# Mutating a minibinder against a viral crossover junction endodeoxyribonuclease

The target is the crossover junction endodeoxyribonuclease of Sulfolobus islandicus rod-shaped virus 1.

Target sequence: MNIRQSGKYYEYKTLEILEKNGFKALRIPVSGTGKQALPDLIATKNNTIYPIEVKSTSKDVVTVRNFQIEKLFKFCEIFNFCECHPLVTVYYKKYKIVIVYELSQDVRTKEKIKFKYGINS

Starting binder sequence: DEKIIFLRISIEDDDDDDEVKLRIELIVNDEKTGKSTSASATSTGKKSKTLSVKLDIDKDKPLTVKVKVDGKGDDPTVDIQIVDDDD

Backbone model:
């Protein structure tokens, strides 16, 4: 997977879909330094903050590595007065579907998580 | 229009054992109808877990969403399959 590809485009697409589903969301523009690990989006719903890592793929699978997971949980640690739940969203391009994976603390010990999606006939 | 599926996963290892606790919560929303369907399953063990949910979100055609989680080791896999009910 190269870089961000048109990652900004799919970040906005994901934001749009989240808002249609009852979230209020903002895209966090990267400052360009990259020293601070920030989520791609933040969203809120029902007194909960959701830091979000946005993935898009033309394949049926993505791999999310520990450092990507950890940055979301580290972000949540700043908000100790409300619920904060990390999300990974994957836009599967060939199916035009977004899967929203809410992560629990238990996954922080994993080196990577592979997310797969498909349609069986 | 894009479809959206919400899935909550929890994969917990036991320090002493190769034991995995899996918690899967599936929420499927159809933007067109505003309907949502949810299901959940919890499992404890070293084995993978499959959750199957039949969804009536598409008019007259129910769909089956299968979620397979292989929580073994340091690199689990979460596999979501949409299966037509006819077959």
């Amino acid at each position: 997977m190269n870089i961000r590809q048109s990652g900004k485009y799919y970040e906005y697409k994901t934001l749009e879909i989240l808002e249609k589903n009852g979230f209020k969301a903002l895209r966090i523009p990267v400052s360009g330094t990259g020293k601070q690990a920030l989520p791609d989006l933040i969203a809120t719903k029902n007194n909960t903050i959701y830091p979000i890592e946005v993935k898009s793929t033309s394949k049926d699978v993505v791999t999310v590595r520990n450092f990507q997971i950890e940055k979301l949980f580290k972000f949540c640690e700043i908000f100790n007065f409300c619920e904060c739940h990390p999300l990974v969203t994957v836009y599967y391009k060939k199916y035009k579907i977004v899967i929203v994976y809410e992560l629990s603390q238990d996954v922080r010990t994993k080196e990577k998580i592979k997310f797969k999606y498909g349609i069986n006939s | 229009d894009e479809k959206i599926i919400f899935l909550r996963i929890s994969i917990e290892d036991d320090d002493d054992d190769d034991e995995v606790k899996l918690r899967i919560e599936l929420i499927v929303n159809d933007e067109k109808t505003g309907k949502s369907t949810s299901a959940s399953a919890t499992s404890t063990g070293k084995k993978s877990k499959t959750l199957s949910v039949k969804l009536d979100i598409d008019k007259d055609k129910p769909l089956t969403v299968k979620v397979k989680v292989d929580g073994k080791g340091d690199d689990p896999t979460v596999d979501i399959q949409i299966v037509d009910d006819d077959d």

All structures and outcomes here are computed predictions rather than measurements, and real binding may differ.

## 1. E2K

The binder's Glu2, in a loop, forms a salt bridge with target Lys13, hydrogen-bonds to Tyr91 and touches Ile17 and Lys96. Lysine here is predicted to be probably harmful, and the starting design remains the parent sequence. Lys2 only grazes target Lys96, and neighboring binder Lys3 loses its backbone pairing. Reversing the charge beside target lysines likely loosens this end of the binder.

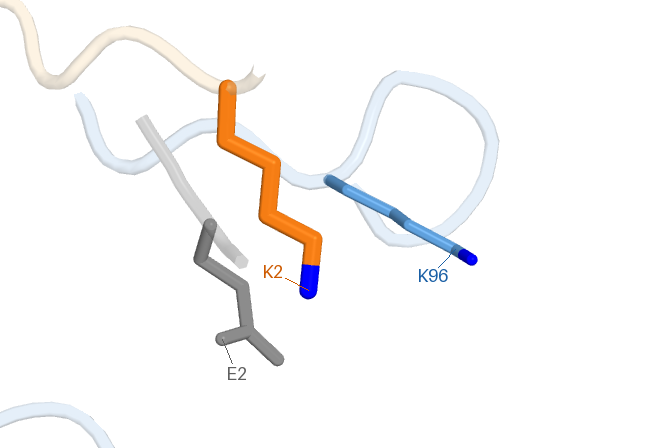
E2K near target Lys96, with the old binder overlaid on the new pose, the old side chain gray, the new one orange and the target blue. The close-ups each come from a single predicted structure, whose polar contacts are dashed; a bond that most other predictions lack is treated as absent in the text.

## 2. P76Y/I80W

The binder's loop residue Pro76 rests against target Lys110 and Ile113, while Ile80, in its sixth strand, meets target Ile99, Tyr101 and Tyr117. Together the mutations are predicted to be very harmful, and both are dropped. The binder can no longer be placed reliably. The aromatic rings may be too bulky, though neither can be blamed individually.

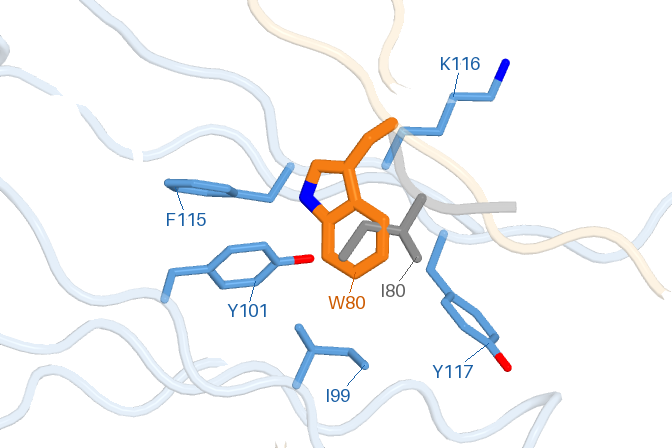
I80W with target Ile99, Tyr101, Phe115, Lys116 and Tyr117.

## 3. D13W

Asp13, in the binder's first strand, forms a salt bridge with target Lys110. Tryptophan is predicted to be harmful and is not kept. It finds no lasting partner, the binder shifts, and its distant Glu2 loses bonds to target Lys13 and Tyr91. The original charge pair may help position the strand.

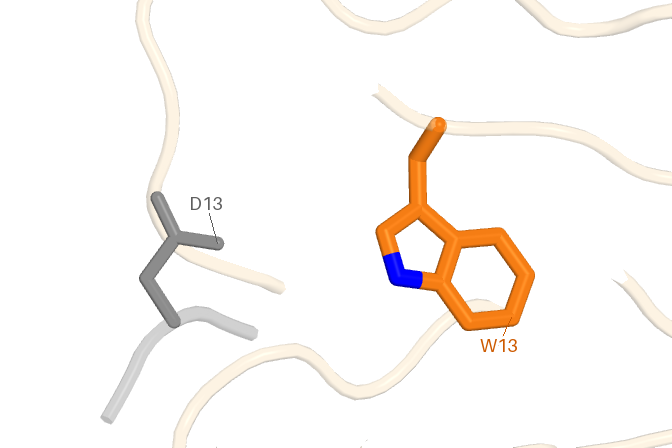
D13W, with the old binder overlaid on the new pose.

## 4. G73Y

The binder's Gly73 lies in a loop and hydrogen-bonds through its backbone to target Lys110. The prediction for tyrosine is very harmful, so glycine stays. No dependable arrangement of the complex emerges. Glycine can adopt backbone angles that other residues resist, and this loop may need them.

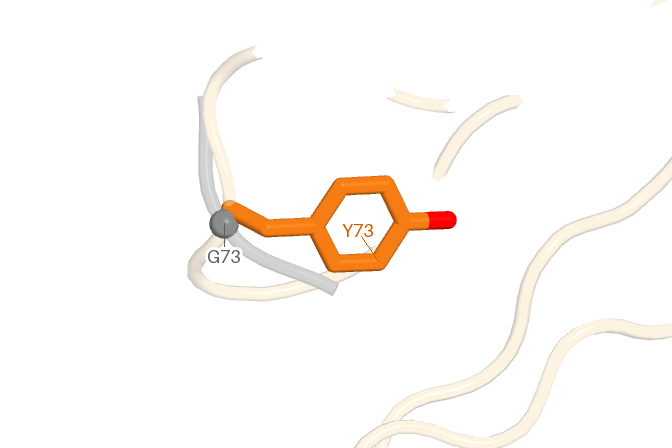
G73Y in the binder's loop.

## 5. D74E

Binder Asp74 pairs its backbone with target Glu111 and Lys112, lying close to the like charge of Glu111. Lengthening it to glutamate is predicted to be harmless but brings no gain, leaving the parent sequence unchanged. Both the pairing and the charge mismatch persist, which probably explains the tie. The salt bridge from binder Asp13 to target Lys110 disappears, suggesting that its loss alone does not explain trial 3.

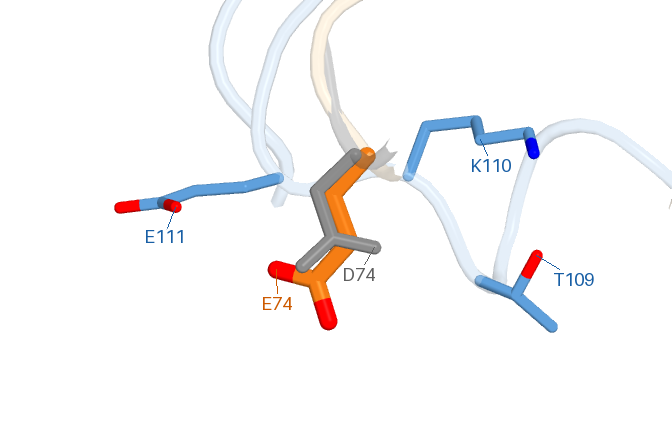
D74E with target Thr109, Lys110 and Glu111.

## 6. K3L/I4V

In the binder's first strand, Lys3 pairs with the backbone of target Lys96 and Val98 and touches Ile97. Binder Ile4 contacts target Ile17, Asn21 and Val100. The predicted effect is neutral, and the pair is not adopted. Leu3 loses the bond to target Lys96, and Val4 reaches only Ile17. New contacts from binder Phe6, Asn29 and Glu31 to target Asn21 may compensate.

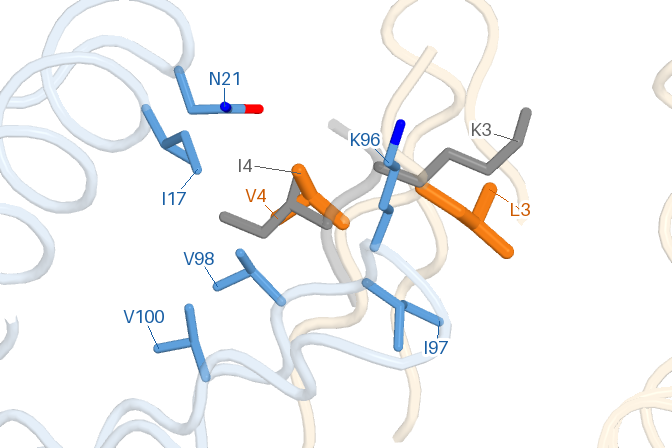
K3L/I4V with target Ile17, Asn21, Lys96, Ile97, Val98 and Val100.

## 7. G73A

This mutation adds a methyl group to binder Gly73, whose backbone bonds to target Lys110. It is predicted to be very harmful and is discarded. As with tyrosine, the binder's placement becomes uncertain. Since small and large replacements fare alike, the loop probably requires glycine's backbone freedom or its lack of a side chain.

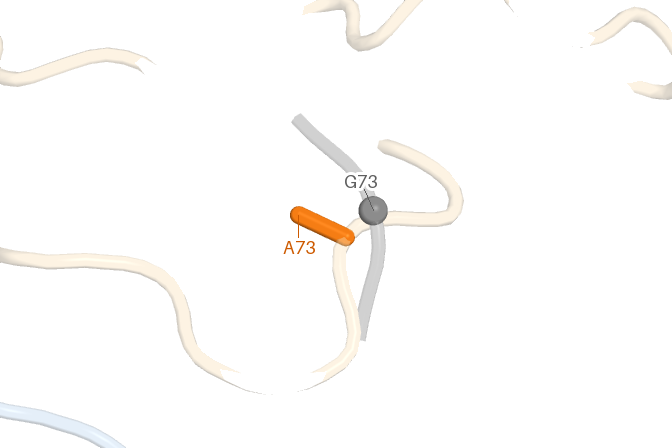
G73A in the binder's loop.

## 8. L7K/D74Q

Binder Leu7 lies against target Tyr101 and pairs with the backbone of Val100 and Glu102, while binder Asp74 sits beside target Glu111. The combination is predicted to be harmful, and the parent sequence stands. Both positions keep their backbone bonds, and Gln74 removes the charge mismatch, but binder Lys3 loses contact with target Lys96 and Ile97. A charge in place of hydrophobic Leu7 may be costly, although the trial does not separate the mutations.

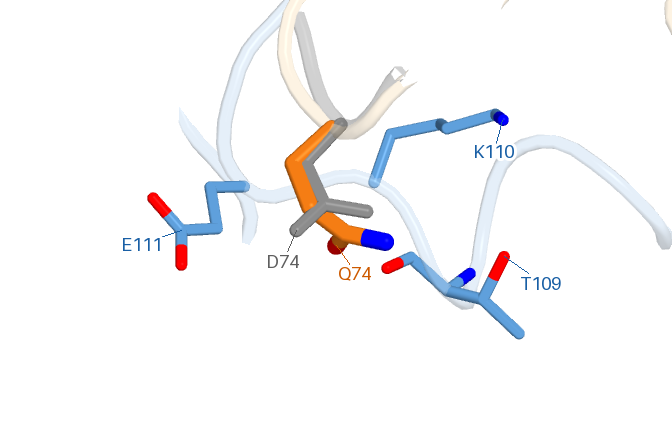
D74Q with target Thr109, Lys110 and Glu111.

## 9. S10H

Ser10, in the binder's first strand, hydrogen-bonds to target Ser104 and Asp106. Histidine is predicted to be harmless, with no advantage, and is not carried forward. It keeps the bond to Asp106 and leans against Ser104. Binder Ile9 loses backbone bonds while binder Phe6 gains contact with target Leu18 and Asn21, so the changes may cancel.

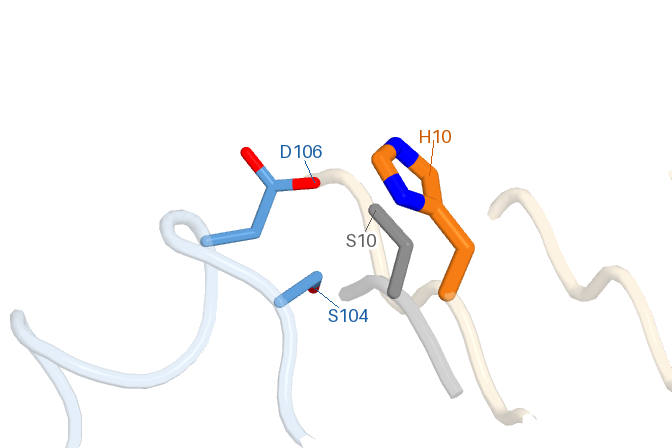
S10H with target Ser104 and Asp106.

## 10. E12R/V83M

Binder Glu12 touches target Asp106 despite their shared charge, and binder Val83, in the sixth strand, just brushes target Asn120. These mutations are predicted to be harmful and are set aside. Met83 settles against Asn120, but the binder shifts, leaving Arg12 near target Lys116 and breaking the salt bridge from binder Glu2 to target Lys13. One charge mismatch thus replaces another, though either mutation could drive the movement.

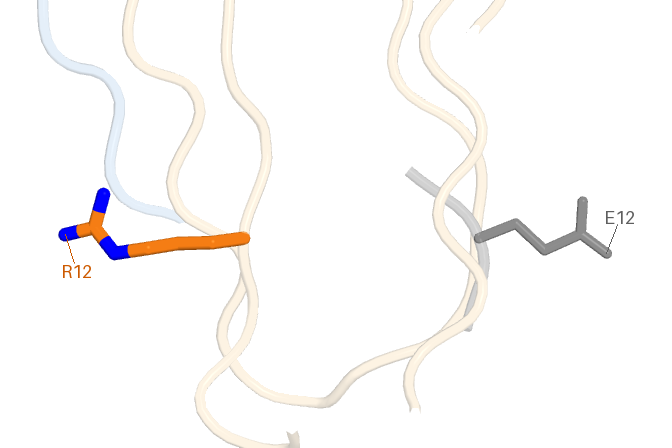
E12R, with the old binder overlaid on the new pose.

## 11. I80V

Binder Ile80 contacts target Ile99, Tyr101 and Tyr117, and its backbone pairs with Lys116 and Gly118. Valine is predicted to be helpful and enters the parent sequence. It retains all these contacts except the one with Tyr101. The contacts alone do not explain the gain, but a smaller, still strand-favoring side chain may fit more comfortably.

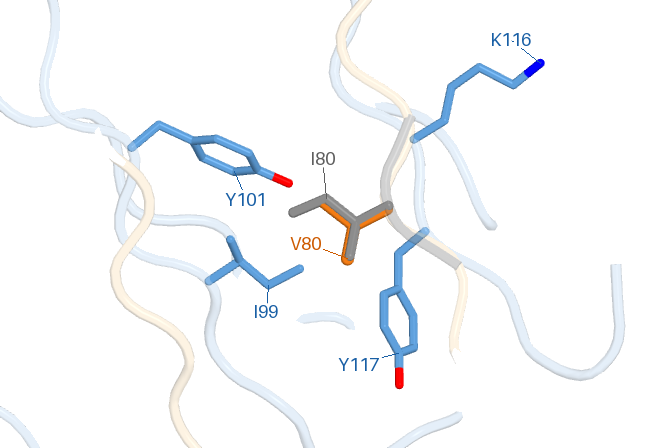
I80V with target Ile99, Tyr101, Lys116 and Tyr117.

## 12. K3V

Binder Lys3 touches target Ile97 between backbone bonds to Lys96 and Val98. A harmful effect is predicted for valine, so lysine is retained. Val3 loses the bond to Lys96, and binder Glu2 separates from target Tyr91 and Lys96, suggesting a frayed strand end. Leucine loses the same backbone bond in trial 6, where the accompanying mutation may mask a cost.

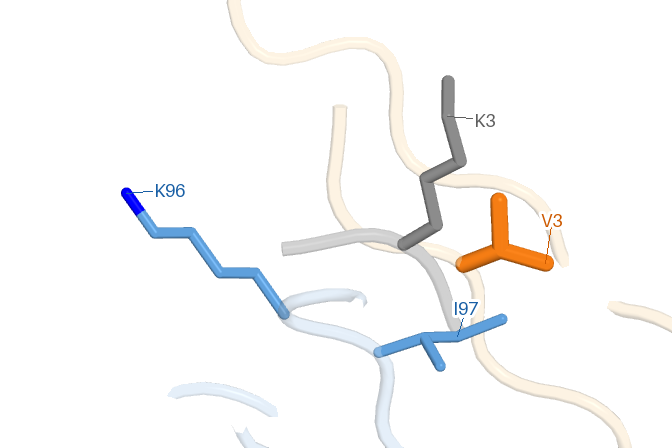
K3V with target Lys96 and Ile97.

## 13. E2P

Proline replaces the binder glutamate that bonds to target Lys13 and Tyr91. The mutation is predicted to be harmful, with some doubt, and is not kept. Pro2 touches target Ile17, Tyr91, Lys96 and Val98 but makes neither the salt bridge nor the hydrogen bond. Taken with E2K, this suggests that the site prefers a carboxylate to nonpolar contact alone.

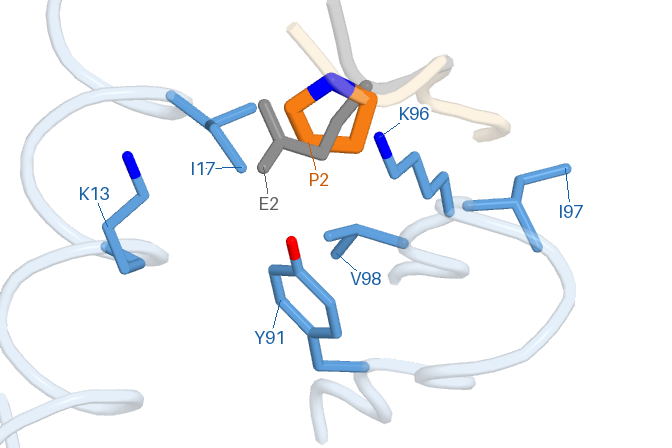
E2P with target Lys13, Ile17, Tyr91, Lys96, Ile97 and Val98.

## 14. V78Y/V80W

On one face of the binder's sixth strand, Val78 meets target Tyr101 and Phe115, and Val80 meets target Ile99 and Tyr117. Enlarging both is predicted to be very harmful, and the valines remain. Tyr78 contacts target Ile113 and Phe115, and Trp80 adds hydrogen bonds to target Tyr92 and Tyr101. However, binder Lys3 and Ile5 lose hold of target Ile97. The rings may gain their local contacts at the expense of the first strand's fit.

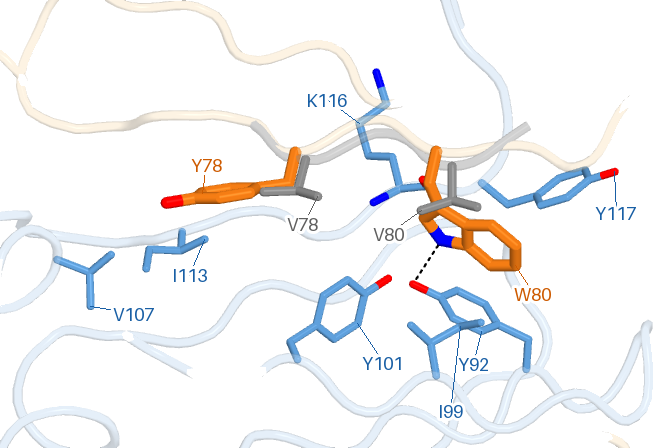
V78Y/V80W with target Tyr92, Ile99, Tyr101, Val107, Ile113, Lys116 and Tyr117.

## 15. D1K/D79I

The binder's terminal Asp1 has no stable partner, while its Asp79 touches target Lys116. Changing both is predicted to be neutral, and neither mutation is adopted. Ile79 reaches target Ile119 as well as Lys116, and the first strand gains backbone bonds. Against this, Lys1 approaches the like charge of target Lys96, and binder Glu2 loses its salt bridge. Gains and losses plausibly balance.

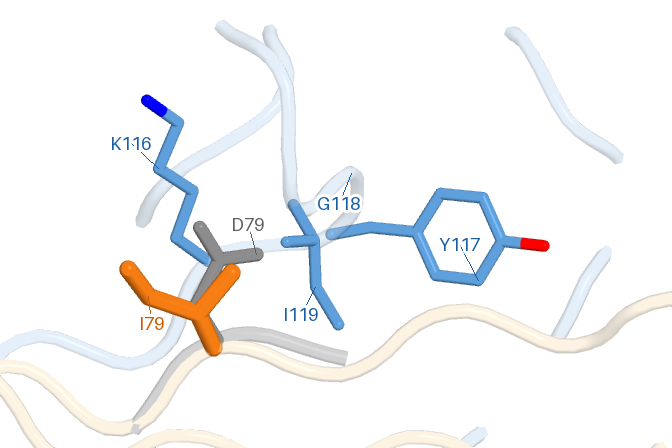
D79I with target Lys116, Tyr117, Gly118 and Ile119.

## 16. R8K/D84L

Binder Arg8 forms a salt bridge with target Glu102, while binder Asp84, late in the sixth strand, scarcely reaches target Asn120. The pair is predicted to be helpful, and both join the parent sequence. Lys8 preserves the salt bridge, and Leu84 contacts target Ile119 and Ser121 while pairing with the backbone of Asn120. Longer strand pairing with added hydrophobic contact is a plausible reason, but neither mutation is tested alone.

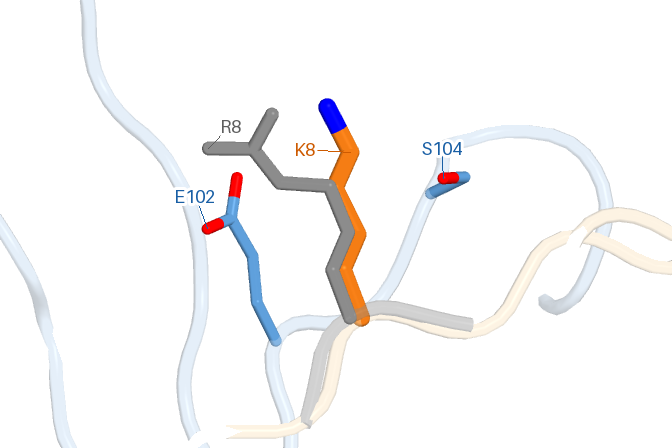
R8K with target Glu102 and Ser104.

## 17. I4V

In the current parent sequence, Ile4 touches target Ile17, Asn21, Val98 and Val100. Trimming it to valine is predicted to be slightly helpful, and the mutation is kept. Val4 touches only Ile17, so the contacts offer no clear explanation. The small benefit is compatible with trial 6, where K3L may offset it.

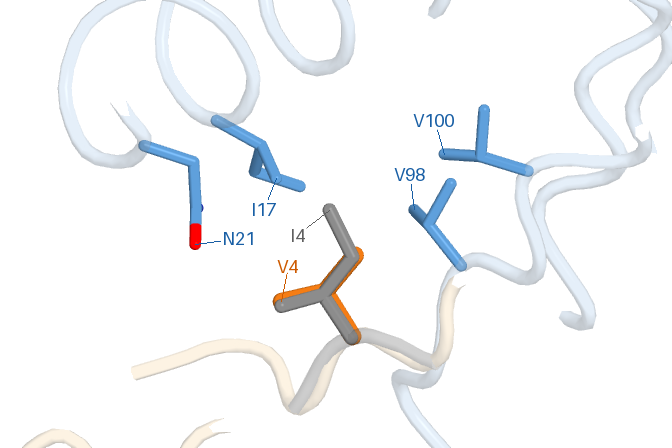
I4V with target Ile17, Asn21, Val98 and Val100.

## 18. I82V

Binder Ile82 lies against target Tyr117 and Ile119 and pairs with the backbone of Gly118 and Asn120. Here valine is predicted to be harmful, and isoleucine stays. Val82 takes over the former partners of binder Val80, touching target Ile99 and Tyr117 and pairing with Lys116 and Gly118. The strand has apparently slipped by two residues, and binder Lys8 and Ile9 lose bonds to target Glu102. The larger isoleucine may help fix the alignment of the strands.

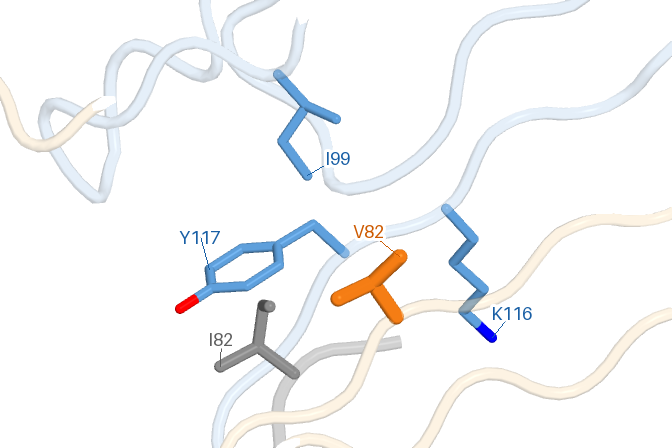
I82V with target Ile99, Lys116 and Tyr117, the old binder overlaid on the new pose.

## The resulting design

The best design carries I4V/R8K/I80V/D84L. It is predicted to be far better than the starting binder, and its interface is modelled with confidence.

Final binder sequence: DEKVIFLKISIEDDDDDDEVKLRIELIVNDEKTGKSTSASATSTGKKSKTLSVKLDIDKDKPLTVKVKVDGKGDDPTVDVQIVLDDD

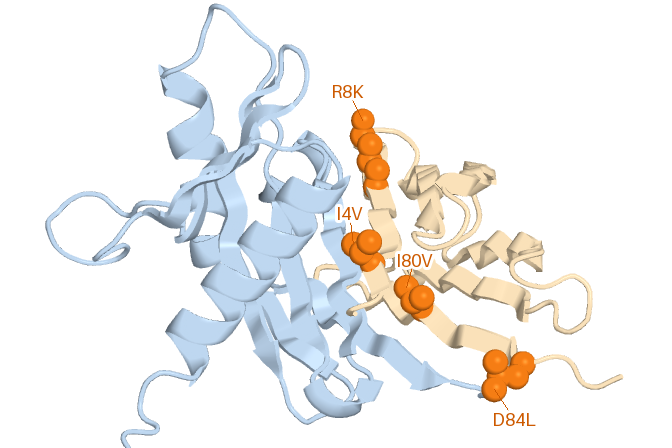
The final complex, with the target pale blue, the binder pale orange and side chains that differ from the start as orange spheres.

## What this target wants from a binder

The predictions favor an interface built on backbone pairing. Binder positions 3 to 9 run along target Lys96 to Ser104, and positions 74 to 82 follow target Glu111 to Asn120. Moderately sized aliphatic side chains suit the hydrophobic surface there: binder Ile5, Leu7, Val78 and Val80 cover target Ile97, Ile99, Tyr101, Phe115 and Tyr117. Size preferences are local, with valine favored at binder position 80 and slightly at 4, but isoleucine at 82. Binder Leu84, beside target Ile119, is favored together with Lys8, opposite target Glu102.

At the edges, the predictions favor keeping binder Glu2 for target Lys13 and Tyr91, binder Lys3 at the start of the strand, and binder Asp13 and especially Gly73 near target Lys110. They argue against replacing that glycine, against paired aromatic substitutions at binder positions 76 and 80 or 78 and 80, and, less certainly, against positive charges at 2, 7 and 12. Added local contacts appear to matter less than keeping both strands seated and aligned.